Residue swaps in a minibinder against a halobacterial output domain

The target was the Halobacterial output domain-containing protein from Halobacteria.

Target sequence, possibly a single domain of the protein: MGTRVHLDDWDAVREQLRRFGESGDVTADGERIRVEFGSAHVDVSRTGRVSTGMPLHDFEQDEPVDLVVDHESGSLTVEGDDVSYTFRRPGG

Starting minibinder sequence: SRRGYPLRIPLPDGSVIEFLIPESNREAFERAAAAVRARVESLPGPRYRVRLTRTGFTVEPAPPQ

All structures and effects on binding described here were predicted by computation, and none was measured.

Round 1 swapped L11→Q in the binder's first strand and F29→I in its helix. The variant scored level with the parent, meaning the best design so far, and was set aside. L11 had rested against target H57, whereas glutamine leaned on target L56, and the smaller isoleucine lost the contact of F29 with target V83. New contacts between the binder's third strand and target E60 and D62 may have offset the losses.

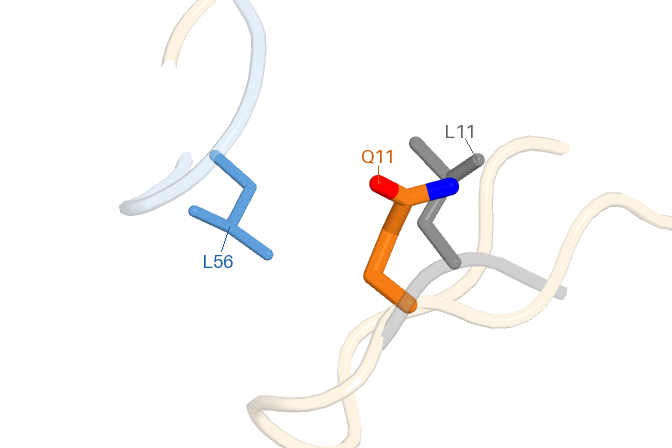
L11→Q beside target L56, with the parent overlaid on the new pose; in close-ups the old side chain is gray, the new one orange and target residues blue. Throughout, dashed lines are the polar contacts of just the one model drawn; some don't hold up in repeat predictions, and the text doesn't count them.

Round 2 paired L20→R in the second strand with L52→E in the third, and was predicted to weaken binding. L20 had only grazed target D82 and V83, while L52 had nestled against target F59, Q61 and V83. The variant could not be placed reliably. A carboxylate in that largely nonpolar patch was a plausible cost, though the arginine may have contributed.

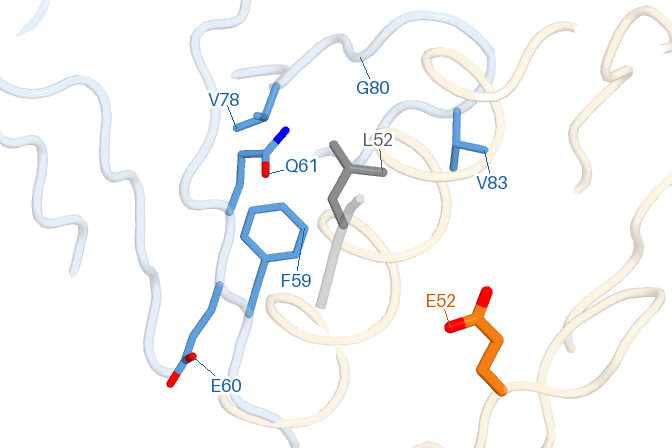
L52→E laid onto the parent's pose, among target F59, E60, Q61, V78, G80 and V83.

In round 3, S15→L and F19→Y, both in the second strand, left predicted binding about unchanged, and the parent stayed. S15 had sat at the fringe of target M54 and H57, and F19 had lain against target V83. The variant's pose was too uncertain to show what the leucine or the added hydroxyl touched, so this was weak evidence of tolerance.

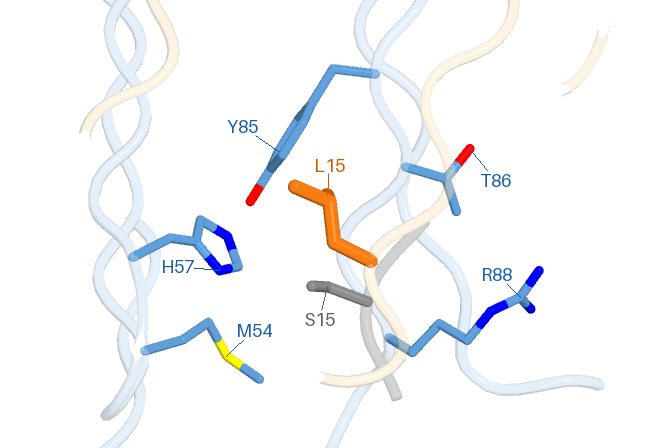
S15→L with target M54, H57, Y85, T86 and R88.

Round 4 combined L52→E with Q65→R at the binder's C-terminus and scored below the parent. Q65 had hydrogen-bonded to the backbone of target S39, and no dependable pose emerged for the variant. Two setbacks sharing L52→E suggested that the surface around target F59 and V83 preferred a hydrophobic partner, although that swap was never tested alone.

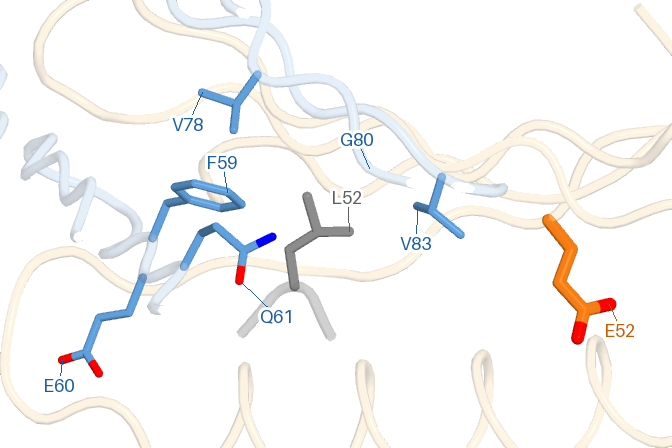
L52→E near target F59, E60, Q61, V78, G80 and V83, with the variant superimposed on the parent's pose.

Round 5 introduced A35→E in the helix and R54→P in the loop after the third strand. The modelled interface improved greatly, and this design became the parent. Position 35 had no lasting target contact either way. R54 had formed a salt bridge with target E63 and a backbone hydrogen bond with target D81, whereas proline merely brushed target D81 and D82. Elsewhere, binder R2 gained a salt bridge to target E79 and binder F19 reached target Y85, while binder L52 and Q65 lost hydrogen bonds. Proline may have stiffened the loop in a useful shape, but the contacts did not explain so large a gain, and neither swap could be credited alone.

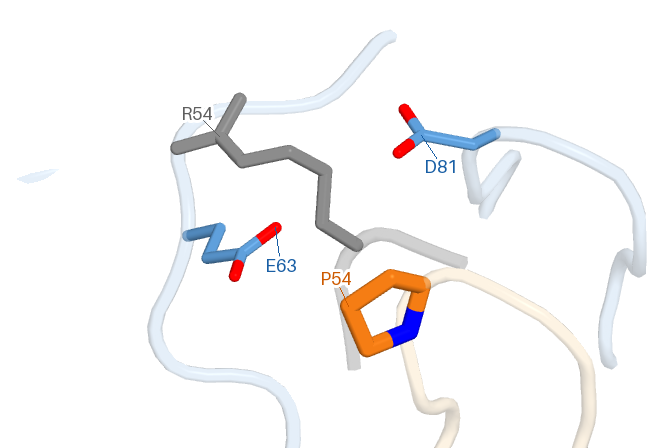
R54→P with target E63 and D81.

Round 6 tried I17→Y in the second strand and V50→N in the third, and badly underperformed the new parent in silico. I17 had touched target H57. V50 had lain against target F59 while its backbone paired with target D58 and E60. With no trustworthy pose, the cause stayed open: asparagine is polar and less suited to a strand than valine, and tyrosine may have been too bulky.

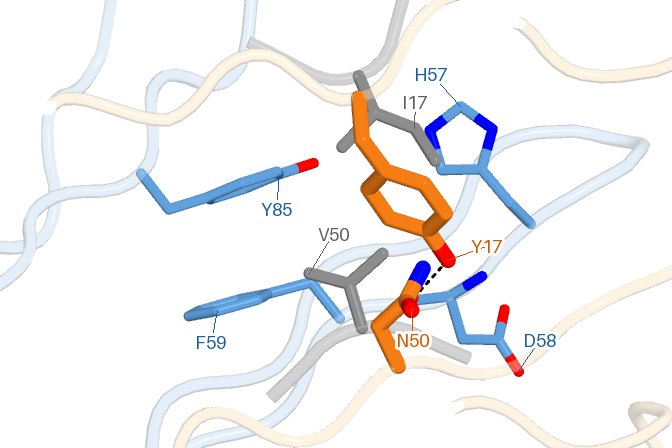
V50→N and I17→Y with target H57, D58, F59 and Y85.

With D13→Y in the loop between the first two strands and I21→Y in the second strand, round 7 scored far below the parent. Y13 still lay against target L56, as the aspartate had, but binder L11 lost its hold on that leucine. Y21 gave up the packing of I21 against target V83 and only skimmed target D82. The large rings may have fitted these small hydrophobic contacts poorly.

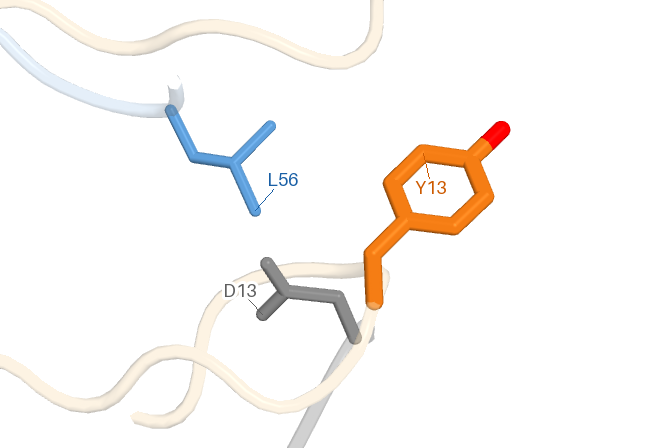
D13→Y beside target L56, with the parent overlaid on the new pose.

Round 8 made E18→S in the second strand and G56→A in the loop after the third. The variant was predicted to bind much more weakly. Serine preserved the backbone hydrogen bond with target T86 but lost glutamate's packing on that residue and its salt bridge with target R88. Position 56 stayed at the edge of target V83. Either the lost charge pair or a loop that needed glycine's flexibility could have been responsible.

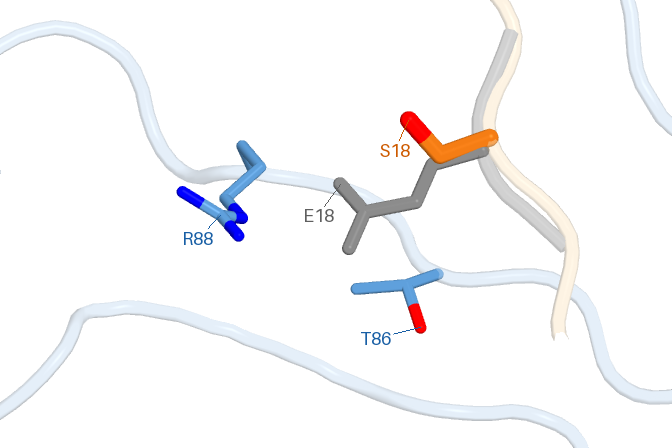
E18→S with target T86 and R88.

In round 9, the neighbouring loop swaps T55→D and G56→A made the modelled interface deteriorate sharply. Their faint contacts with target D82 and V83, respectively, disappeared, and binder R49 stopped packing against target E60. These changes seemed small for such a drop. Repulsion between the new aspartate and the target's acidic D81 and D82 was one possibility, and strain from replacing glycine was another.

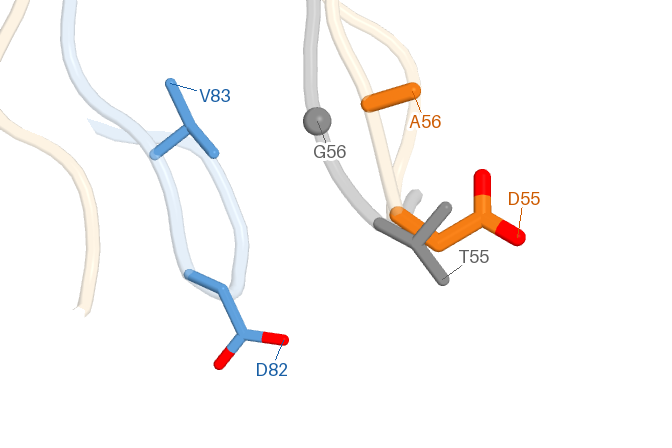
T55→D and G56→A with target D82 and V83.

Round 10 brought N25→R, in the loop before the helix, and V40→I, within the helix. The pair was predicted to strengthen binding and was carried forward. N25 had made no stable target contact, but the long, positive arginine formed a salt bridge with target D82. Position 40 stayed out of the interface, and binder R2 lost a hydrogen bond to the backbone of target D81. The new charge pair was the likelier cause, although an effect of isoleucine on the binder's own fold could not be excluded.

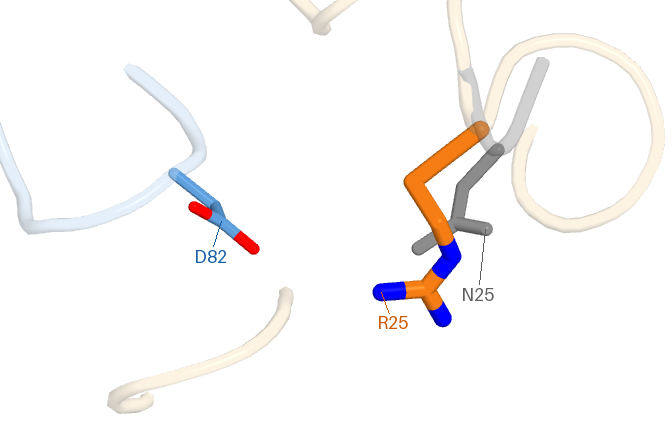
N25→R with target D82.

Round 11, with V16→T in the second strand and R49→K in the third, performed much like the parent in silico and was not kept. Position 16 remained marginal to target H57. Lysine still touched target D58 but lacked the arginine's salt bridge, which suggested that this particular bridge was dispensable, at least while a positive charge remained nearby.

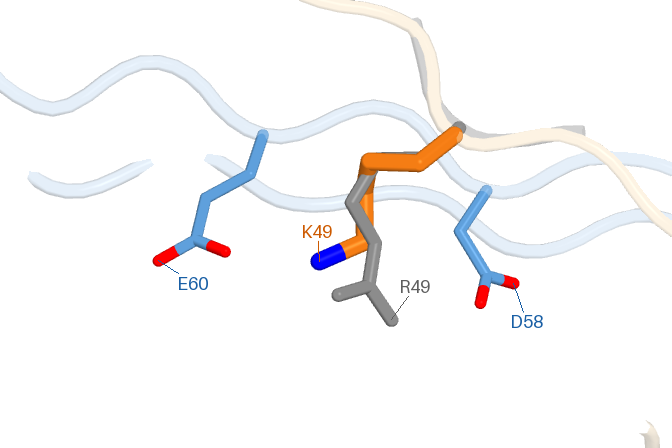
R49→K with target D58 and E60.

Round 12 placed V16→I and F19→H in the second strand and scored far below the parent. F19 had spanned target V83 and Y85, whereas histidine lay against target D82 and V83, and the binder shifted. The backbone hydrogen bond to target T86 passed from binder E18 to I16, suggesting a slip in strand pairing. A smaller, more polar ring may have anchored the strand less well.

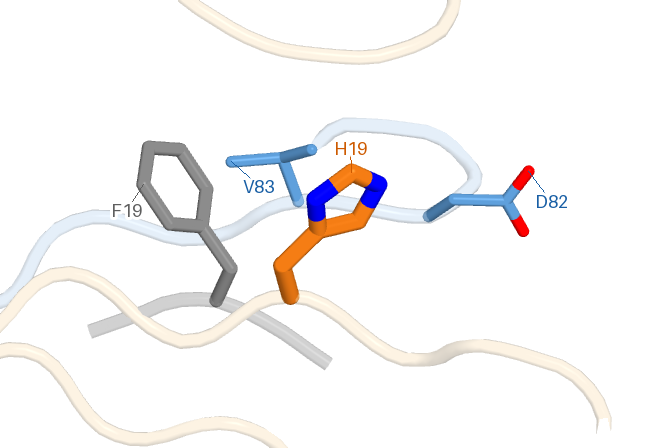
F19→H with target D82 and V83, the parent overlaid on the new pose.

The loop swaps D13→L and T55→D of round 13 were predicted to weaken binding greatly. Although more hydrophobic, leucine made less contact with target L56 than aspartate had, and position 55 lost its light touch on target D82. Binder E18 also lost its backbone bond to target T86. D13 may have supported the turn, as aspartate often does, but T55→D had already appeared in a large setback and could have accounted for this one.

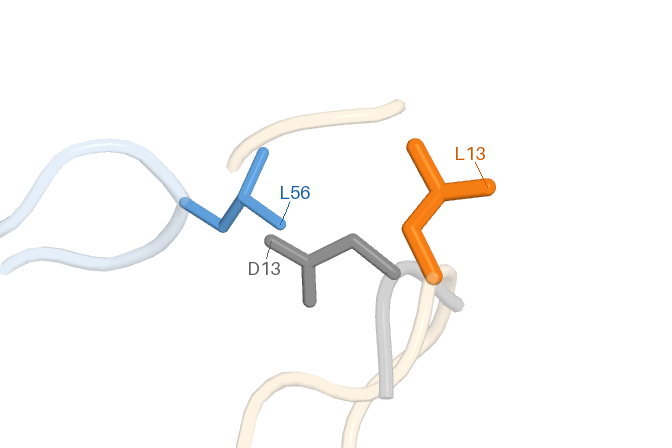
D13→L beside target L56, with the parent superimposed on the new pose.

Round 14 changed the third strand with V50→F and R51→K, and the modelled interface deteriorated severely. V50 had fitted among target H57, F59 and Y85. Phenylalanine retained the backbone pairing but, of those rings, met only H57. K51 touched target E60 without the arginine's salt bridge. Together with round 6, this suggested that position 50 needed a compact nonpolar side chain, though the lost bridge may also have mattered.

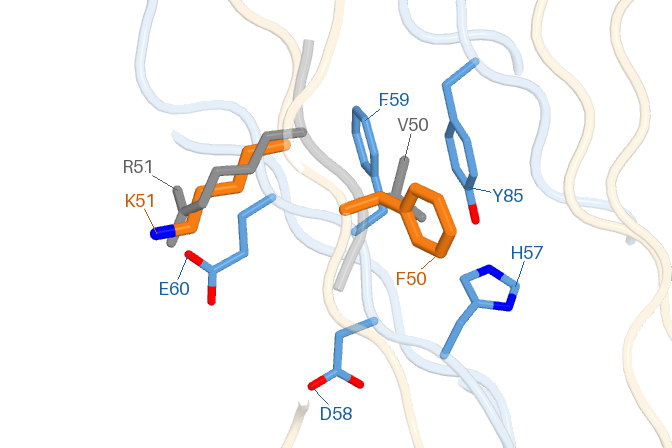
V50→F and R51→K with target H57, D58, F59, E60 and Y85.

Round 15 joined L11→F in the first strand to F19→Y in the second, and the variant was predicted to bind far more weakly. F11 kept the leucine's contacts with target L56 and H57. Y19 held target Y85 but left target V83, and binder V50 came away from target H57 and F59. Extra bulk may have pried this cluster apart. Since F19→Y had been part of a neutral pair in round 3, any cost of its hydroxyl apparently depended on context.

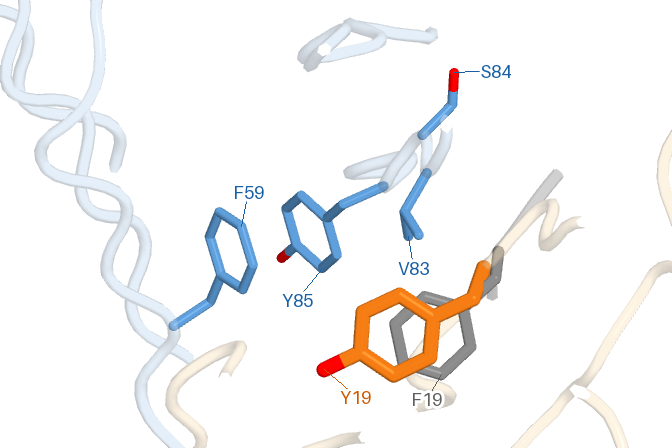
F19→Y with target F59, V83, S84 and Y85.

In round 16, F19→E and T55→D underperformed the parent in silico by a wide margin. Glutamate still touched target V83 but lost target Y85, and D55 made no lasting contact. The binder moved, and its E18 lost the backbone bond to target T86. As in round 12, a polar residue at position 19 accompanied a displaced pose, and here both swaps added negative charge near an acidic target loop, which was probably unfavorable.

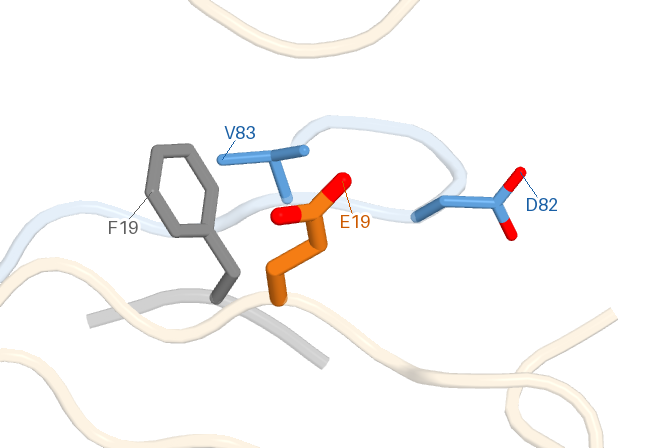
F19→E with target D82 and V83, the parent laid onto the new pose.

Round 17 tested Y48→H and R51→Y in the third strand and scored far below the parent. The backbone of Y48 had paired with target L56 and D58, but histidine scarcely reached L56. Y51 leaned on target D58, and the salt bridge to target E60 was gone. The pose changed, and binder R47 lost its hydrogen bonds to the backbone of target M54 and P55. Either swap could have unsettled this edge of the interface.

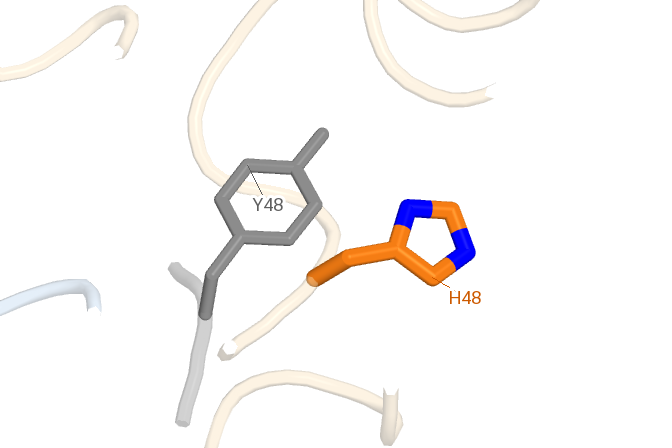
Y48→H, with the parent overlaid on the new pose and no target residue near enough to draw.

The best design overall came from round 10. It carried A35→E, R54→P, N25→R and V40→I, had a confidently modelled interface, and was predicted to bind much more tightly than the starting design.

Final sequence: SRRGYPLRIPLPDGSVIEFLIPESRREAFERAAAEVRARIESLPGPRYRVRLTPTGFTVEPAPPQ

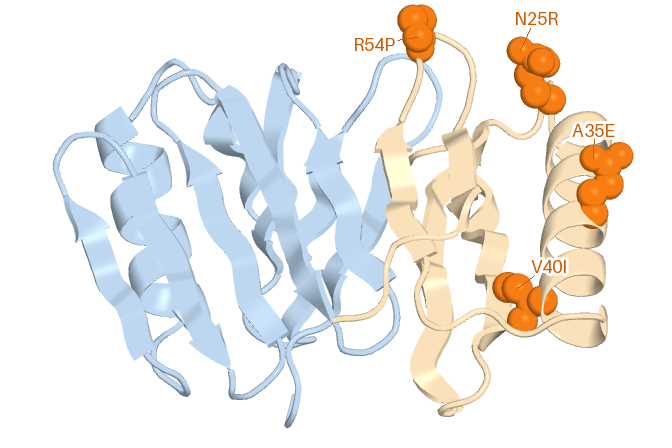
The whole final complex, with the target pale blue, the binder pale orange and the side chains that differ from the start as orange spheres.

The predictions favored a binder that paired its backbone with two stretches of the target: binder E18 and L20 with target T86 and S84, and binder Y48 and V50 with target L56, D58 and E60. Hydrophobic side chains filled in around this pairing. The preferred set had phenylalanine at 19 against target V83 and Y85, a compact valine at 50 among target H57, F59 and Y85, and leucine at 52 against target F59 and V83. Binder I21 and F29 also covered target V83, while binder L11 and I17 met target H57.

Around that core, the predictions favored complementary charges: binder R2, R25, R47 and R51 facing target E79, D82, D58 and E60, respectively, and binder E18 facing target R88. Lysine appeared acceptable at binder position 49. In its loops, the best design had aspartate at 13, proline at 54, threonine at 55 and glycine at 56.

Because swaps always came in pairs, the cautions for single binder positions remained inferences. The predictions argued against histidine or glutamate at 19, a polar or bulky residue at 50, acids at 52 or 55, large hydrophobic residues at 13, tyrosine at 21, and replacing E18, Y48, R51 or G56. They also disfavored every variant whose pose shifted away from the parent's strand pairing.